# Minibinder variants against a Paenibacillaceae helix-turn-helix protein

The binder covered a mostly helical surface of a helix-turn-helix domain-containing protein from Paenibacillaceae. The site ran from aromatic and aliphatic side chains near the N-terminus of the sequence shown to a patch of mixed charged and nonpolar residues further along.

Target sequence: MTKKLGQDFVEFMEEANQIPEVKEYLTSFSVVIGDLVMARRLQLGWTQKQLAERADTTQARISQIEAAHEGVKMGTINKVFKALGLSNINPEYREDAAGKQFIGI

Starting design, an 81-residue minibinder with three helices: SNFSNLKGLSPAELKLRAEVYRDMMLLESLVEQGEELKKAGIPVPEAMLEDLENLYKRLEKNAPEFPDRIDELRKFIDSYQ

None of these binders was made or assayed, and all structures and outcomes are computed. Each variant added one mutation to the current lead, and only improvements were carried forward.

## 1. R69G

R69G, in binder helix 3, was predicted to strengthen binding greatly. The arginine had rested against target L5 and F9, whereas glycine made a backbone hydrogen bond to target D8. Binder L27 and E28 took up contacts with F9 and L5, respectively. Removing the long side chain probably let the backbone approach the target. This variant became the current lead.

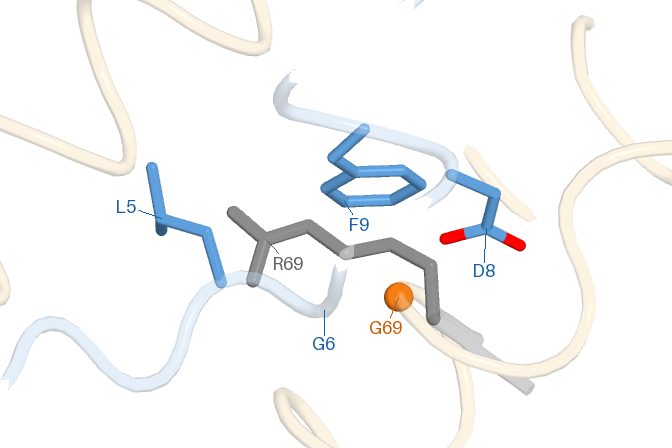
R69G beside target L5, G6, D8 and F9, with the old side chain in gray, the new residue in orange and target residues in blue. Only one of the repeated predictions is pictured each time, with dashes for its possible hydrogen bonds; some don't hold up in repeat predictions, and the text doesn't count them.

## 2. D68E

Next door, D68E was predicted to be neutral. Glutamate kept the backbone hydrogen bond to target D8, reached G6 and bonded to the backbone of Q7. Its negative charge still lay close to that of D8, and the added contacts brought no evident advantage.

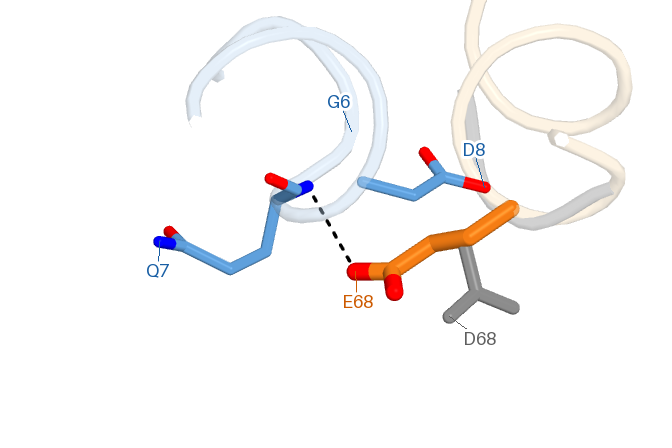
D68E with target G6, Q7 and D8.

## 3. R17W

In helix 1, R17W was expected to leave affinity about unchanged. Both large side chains lay against target F12. Neither the aromatic ring nor a new salt bridge between binder E35 and target K4 yielded a net benefit.

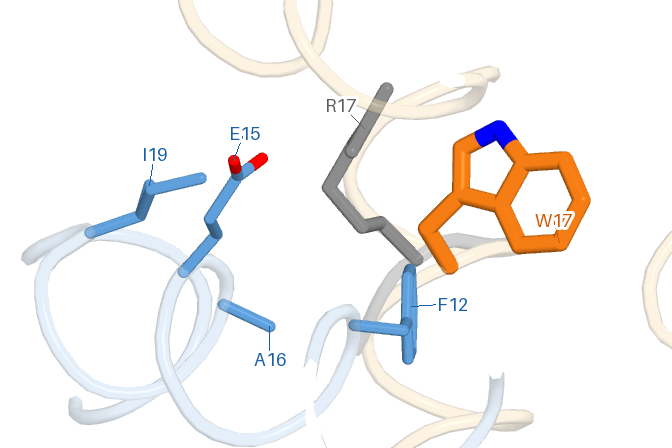
R17W near target F12, E15, A16 and I19.

## 4. D51K

The helix 2 charge reversal D51K matched the current lead in silico. Aspartate had formed a salt bridge with target R41 while sitting near the like-charged E66. Lysine paired with E66 but faced R41, plausibly exchanging one repulsion for another. Both residues touched target M38.

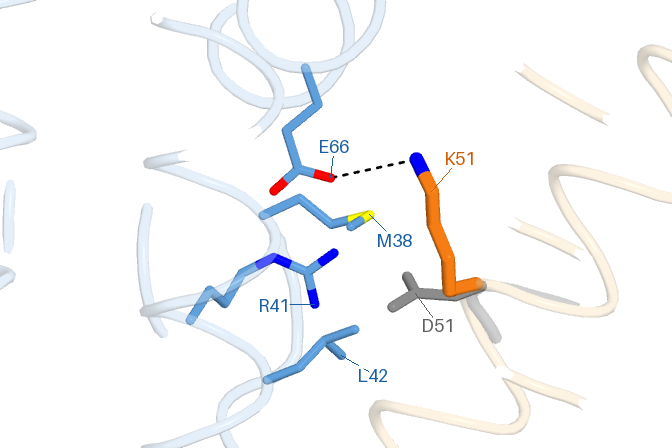
D51K among target M38, R41, L42 and E66.

## 5. L59I

L59I, also in helix 2, was expected neither to help nor to hurt. Either isomer supplied nonpolar contact with target F9. Elsewhere, binder L30 met target M38 as binder L27 left F9.

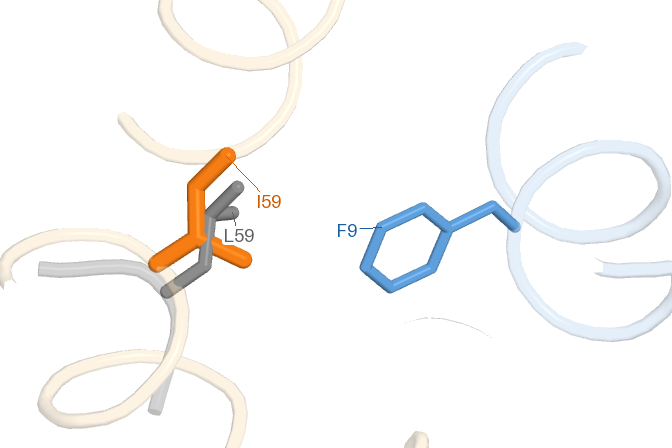
L59I next to target F9.

## 6. L6K

The prediction for L6K, in the binder's N-terminal loop, was neutral. Leucine had only grazed target E21 in this lead, and lysine found no lasting partner, so there was apparently little to lose.

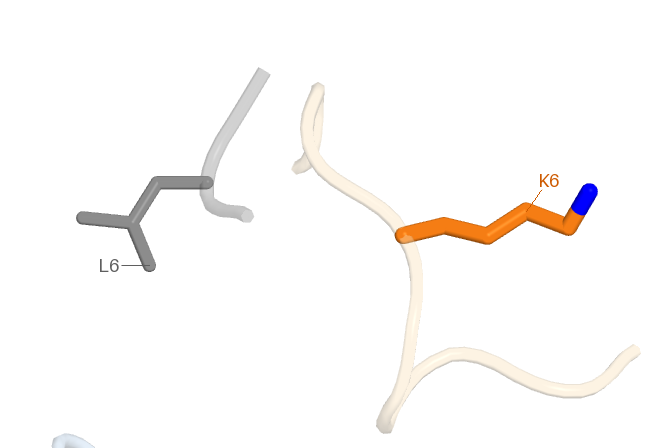
L6K with the old binder overlaid on the new pose and no target residue near enough to draw.

## 7. D51T

D51T was predicted to be beneficial. Threonine kept the helix 2 contact with target M38, added L42 and replaced the salt bridge to R41 with a hydrogen bond. Unlike aspartate or lysine, a small uncharged residue could presumably sit between target R41 and E66 without repelling either. The current lead became R69G/D51T.

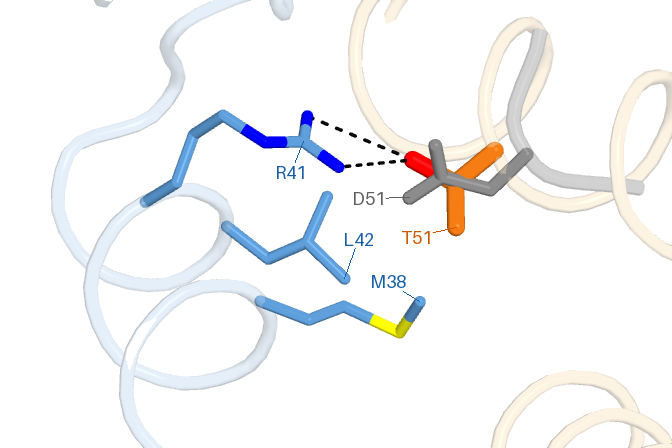
D51T with target M38, R41 and L42.

## 8. R17A

R17A outperformed the current lead in silico. Alanine still touched target F12 from helix 1, and binder L6 now reached that ring too. Since bulky tryptophan had changed little here, a small side chain may have helped by leaving room around F12. The current lead became R69G/D51T/R17A.

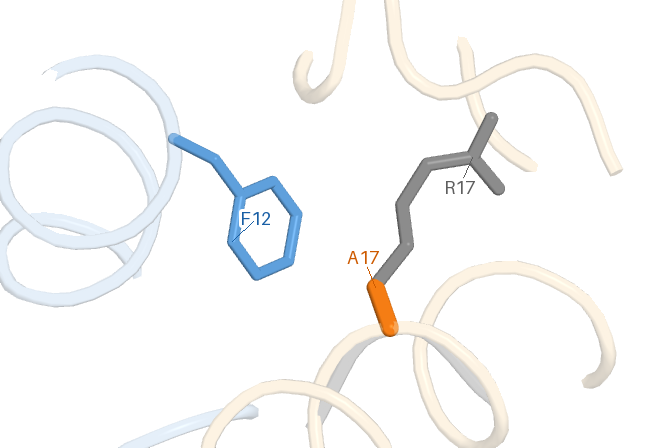
R17A beside target F12.

## 9. E35D

No change in affinity was expected from E35D in helix 1. Glutamate had brushed target K4, and the shorter aspartate formed a salt bridge with it. Such pairs compete with water, which may explain the lack of gain.

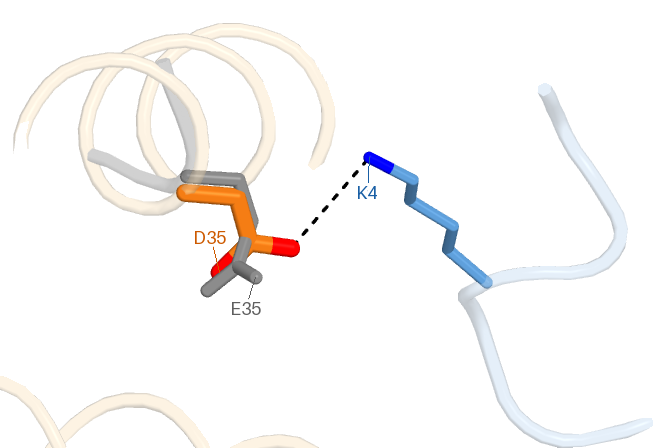
E35D and target K4.

## 10. L26R

L26R, in binder helix 1, was predicted to weaken binding. Arginine retained leucine's contact with target M38, adding a salt bridge to target D35 and a hydrogen bond to the E66 backbone. Binder R22 already used both of those partners, so a second positive charge may have crowded it.

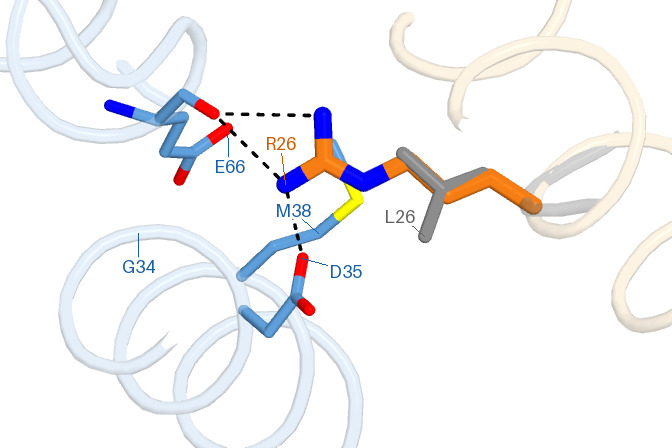
Binder L26R near target G34, D35, M38 and E66.

## 11. V20R

On the same helix, V20R was expected to hurt. Arginine touched target F12 as valine had, but binder L6 lost its hold on that ring. A long, charged side chain probably disturbed the nonpolar cluster there.

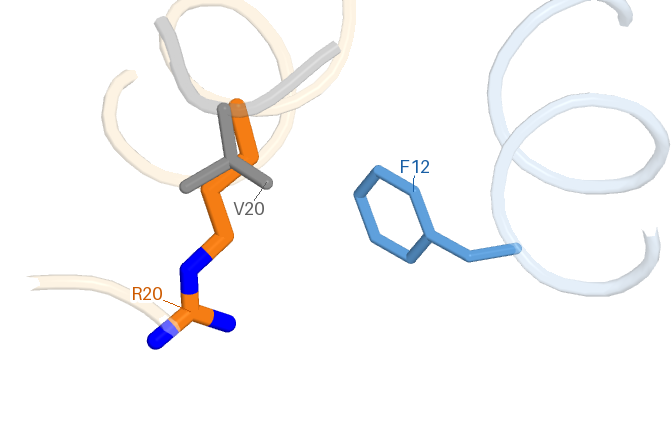
V20R alongside target F12.

## 12. R22L

R22L was predicted to be strongly deleterious. From helix 1, arginine had lain along target Y25, L26 and V31, formed a salt bridge with D35 and hydrogen-bonded to the backbone of E66. Leucine retained only target L26 and V31. Losing the polar anchoring and the reach to Y25 likely accounted for the large drop.

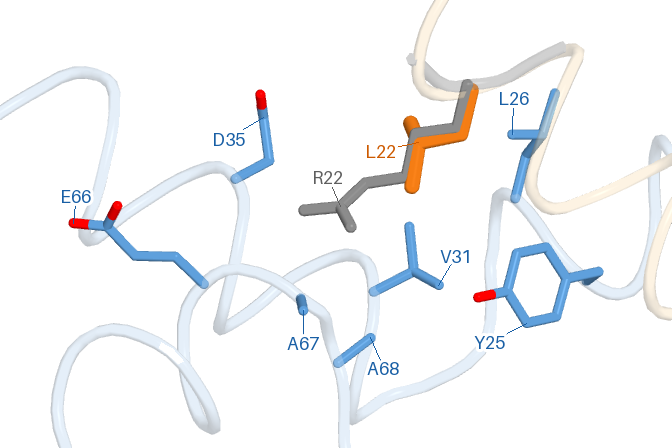
R22L with target Y25, L26, V31, D35 and E66.

## 13. Y21R

Y21R, in helix 1, underperformed in silico. Tyrosine had nestled among target F12, M13, A16, N17, V22 and L26. Arginine preserved the hydrogen bond to N17 and added one to the M13 backbone, but lost target F12 and L26. Polar bonds apparently could not replace the ring's broad packing.

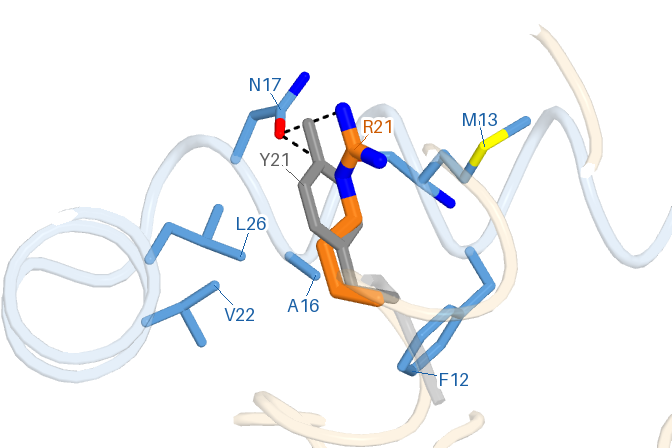
Y21R among target F12, M13, A16, N17, V22 and L26.

## 14. E19I

The helix 1 mutation E19I was predicted to be neutral. Glutamate and isoleucine each leaned on target Y25, suggesting that this contact did not depend on charge.

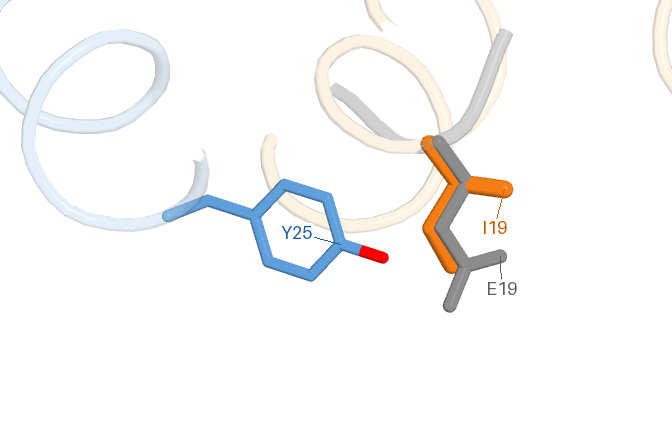
Binder E19I beside target Y25.

## 15. Y21F

Y21F was expected to reduce affinity. Phenylalanine kept most of tyrosine's packing, but without the hydroxyl it lost the hydrogen bond to target N17, and the F12 contact also disappeared. Together with Y21R, this suggested that the pocket favored a ring and a polar tip in combination.

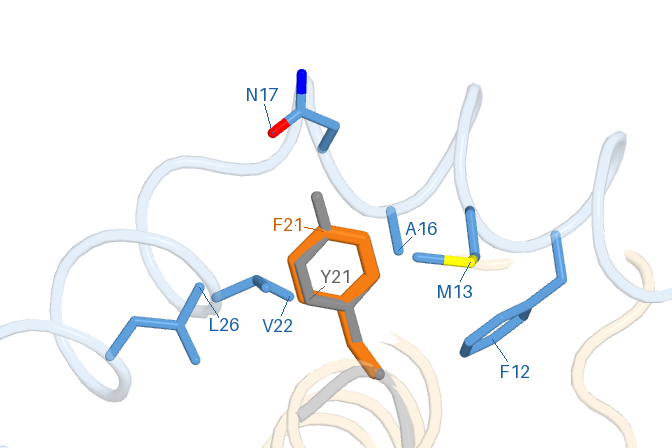
Y21F with target F12, M13, A16, N17, V22 and L26.

## 16. F3T

Weaker binding was predicted for F3T in the binder's N-terminal loop. Phenylalanine had rested on target F12, while threonine only skimmed Q18. The smaller, more polar residue may have held the loop less well against this nonpolar patch.

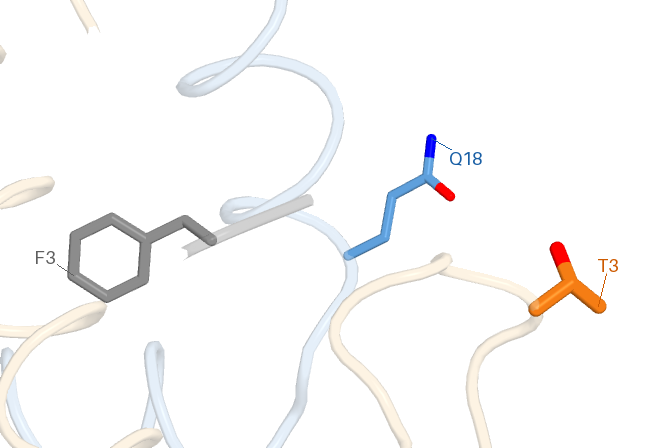
F3T near target Q18, with the old binder overlaid on the new pose.

## 17. F3L

F3L performed on a par with the current lead in silico. Leucine made only glancing contact with target F12, so close packing on that ring seemed dispensable. Hydrophobic character may have mattered more, though the contacts did not fully explain the difference from threonine.

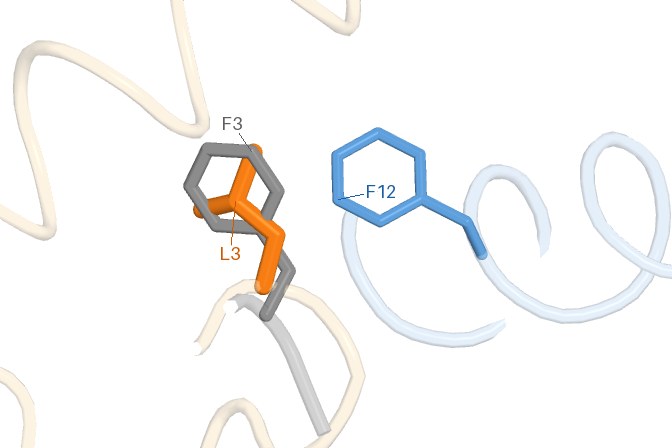
F3L and target F12.

## 18. F66I

F66I, in the loop before binder helix 3, was expected to have little effect on binding. Isoleucine kept target D8 and F12 but gave up F9. A new hydrogen bond between binder E28 and target T2 may have offset the lost packing.

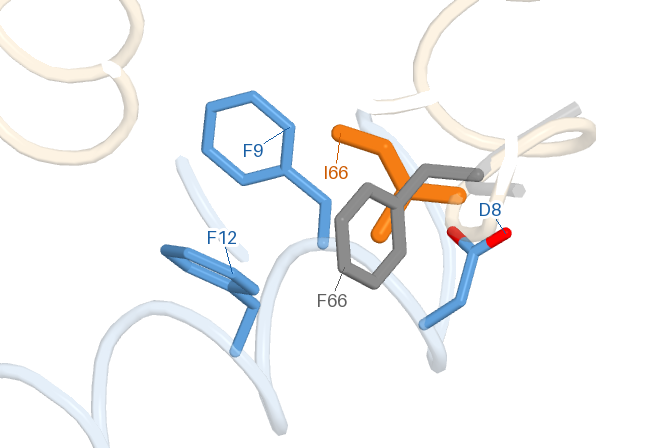
F66I next to target D8, F9 and F12.

## 19. T51W

T51W was predicted to be deleterious. Tryptophan still touched target M38 and L42, but hydrogen-bonded to E66 instead of R41. Binder A47 also parted from target W46 and T47, suggesting that the bulky ring displaced this part of helix 2.

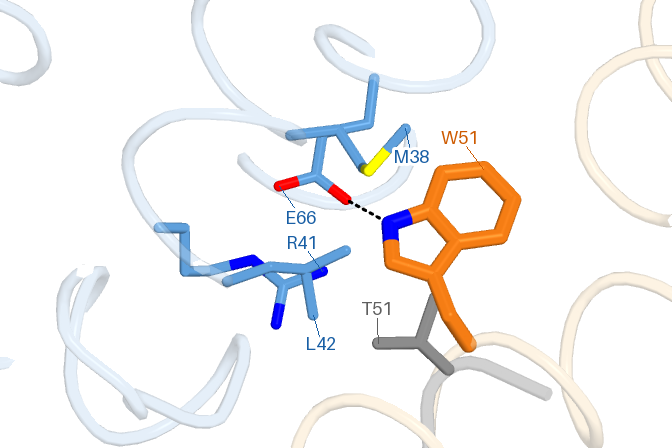
T51W among target M38, R41, L42 and E66.

## The best design and what the target favors

The best design was R69G/D51T/R17A, which far outperformed the start in silico and had a confidently predicted interface.

Final sequence: SNFSNLKGLSPAELKLAAEVYRDMMLLESLVEQGEELKKAGIPVPEAMLETLENLYKRLEKNAPEFPDGIDELRKFIDSYQ

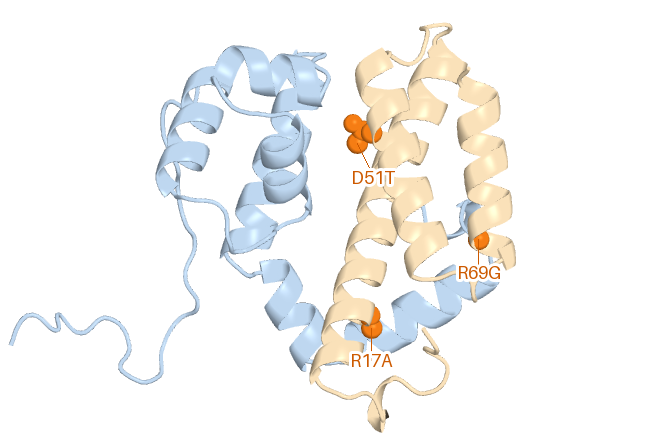
The final complex, with the target in pale blue, the binder in pale orange and side chains that differ from the start as orange spheres.

The predictions favored an interface anchored on helix 1, with binder R22 reaching target D35 and the E66 backbone, and binder Y21 filling a largely nonpolar pocket while bonding to target N17. Around these anchors they preferred hydrophobic side chains: phenylalanine or leucine at binder position 3, valine at 20 beside target F12, and leucine at 26 against target M38.

Elsewhere, the predictions favored small, uncharged binder residues: glycine at 69 by target D8, alanine at 17 by target F12, and threonine at 51 by target M38, R41 and L42. Binder positions 6, 19, 35, 59, 66 and 68 tolerated the single replacement tried at each, and extra salt bridges were no guarantee of a gain. The computed results argued against arginine at binder positions 20, 21, 26 and 69, tryptophan at 51, threonine at 3, and giving up either the hydroxyl of Y21 or the long, charged side chain of R22.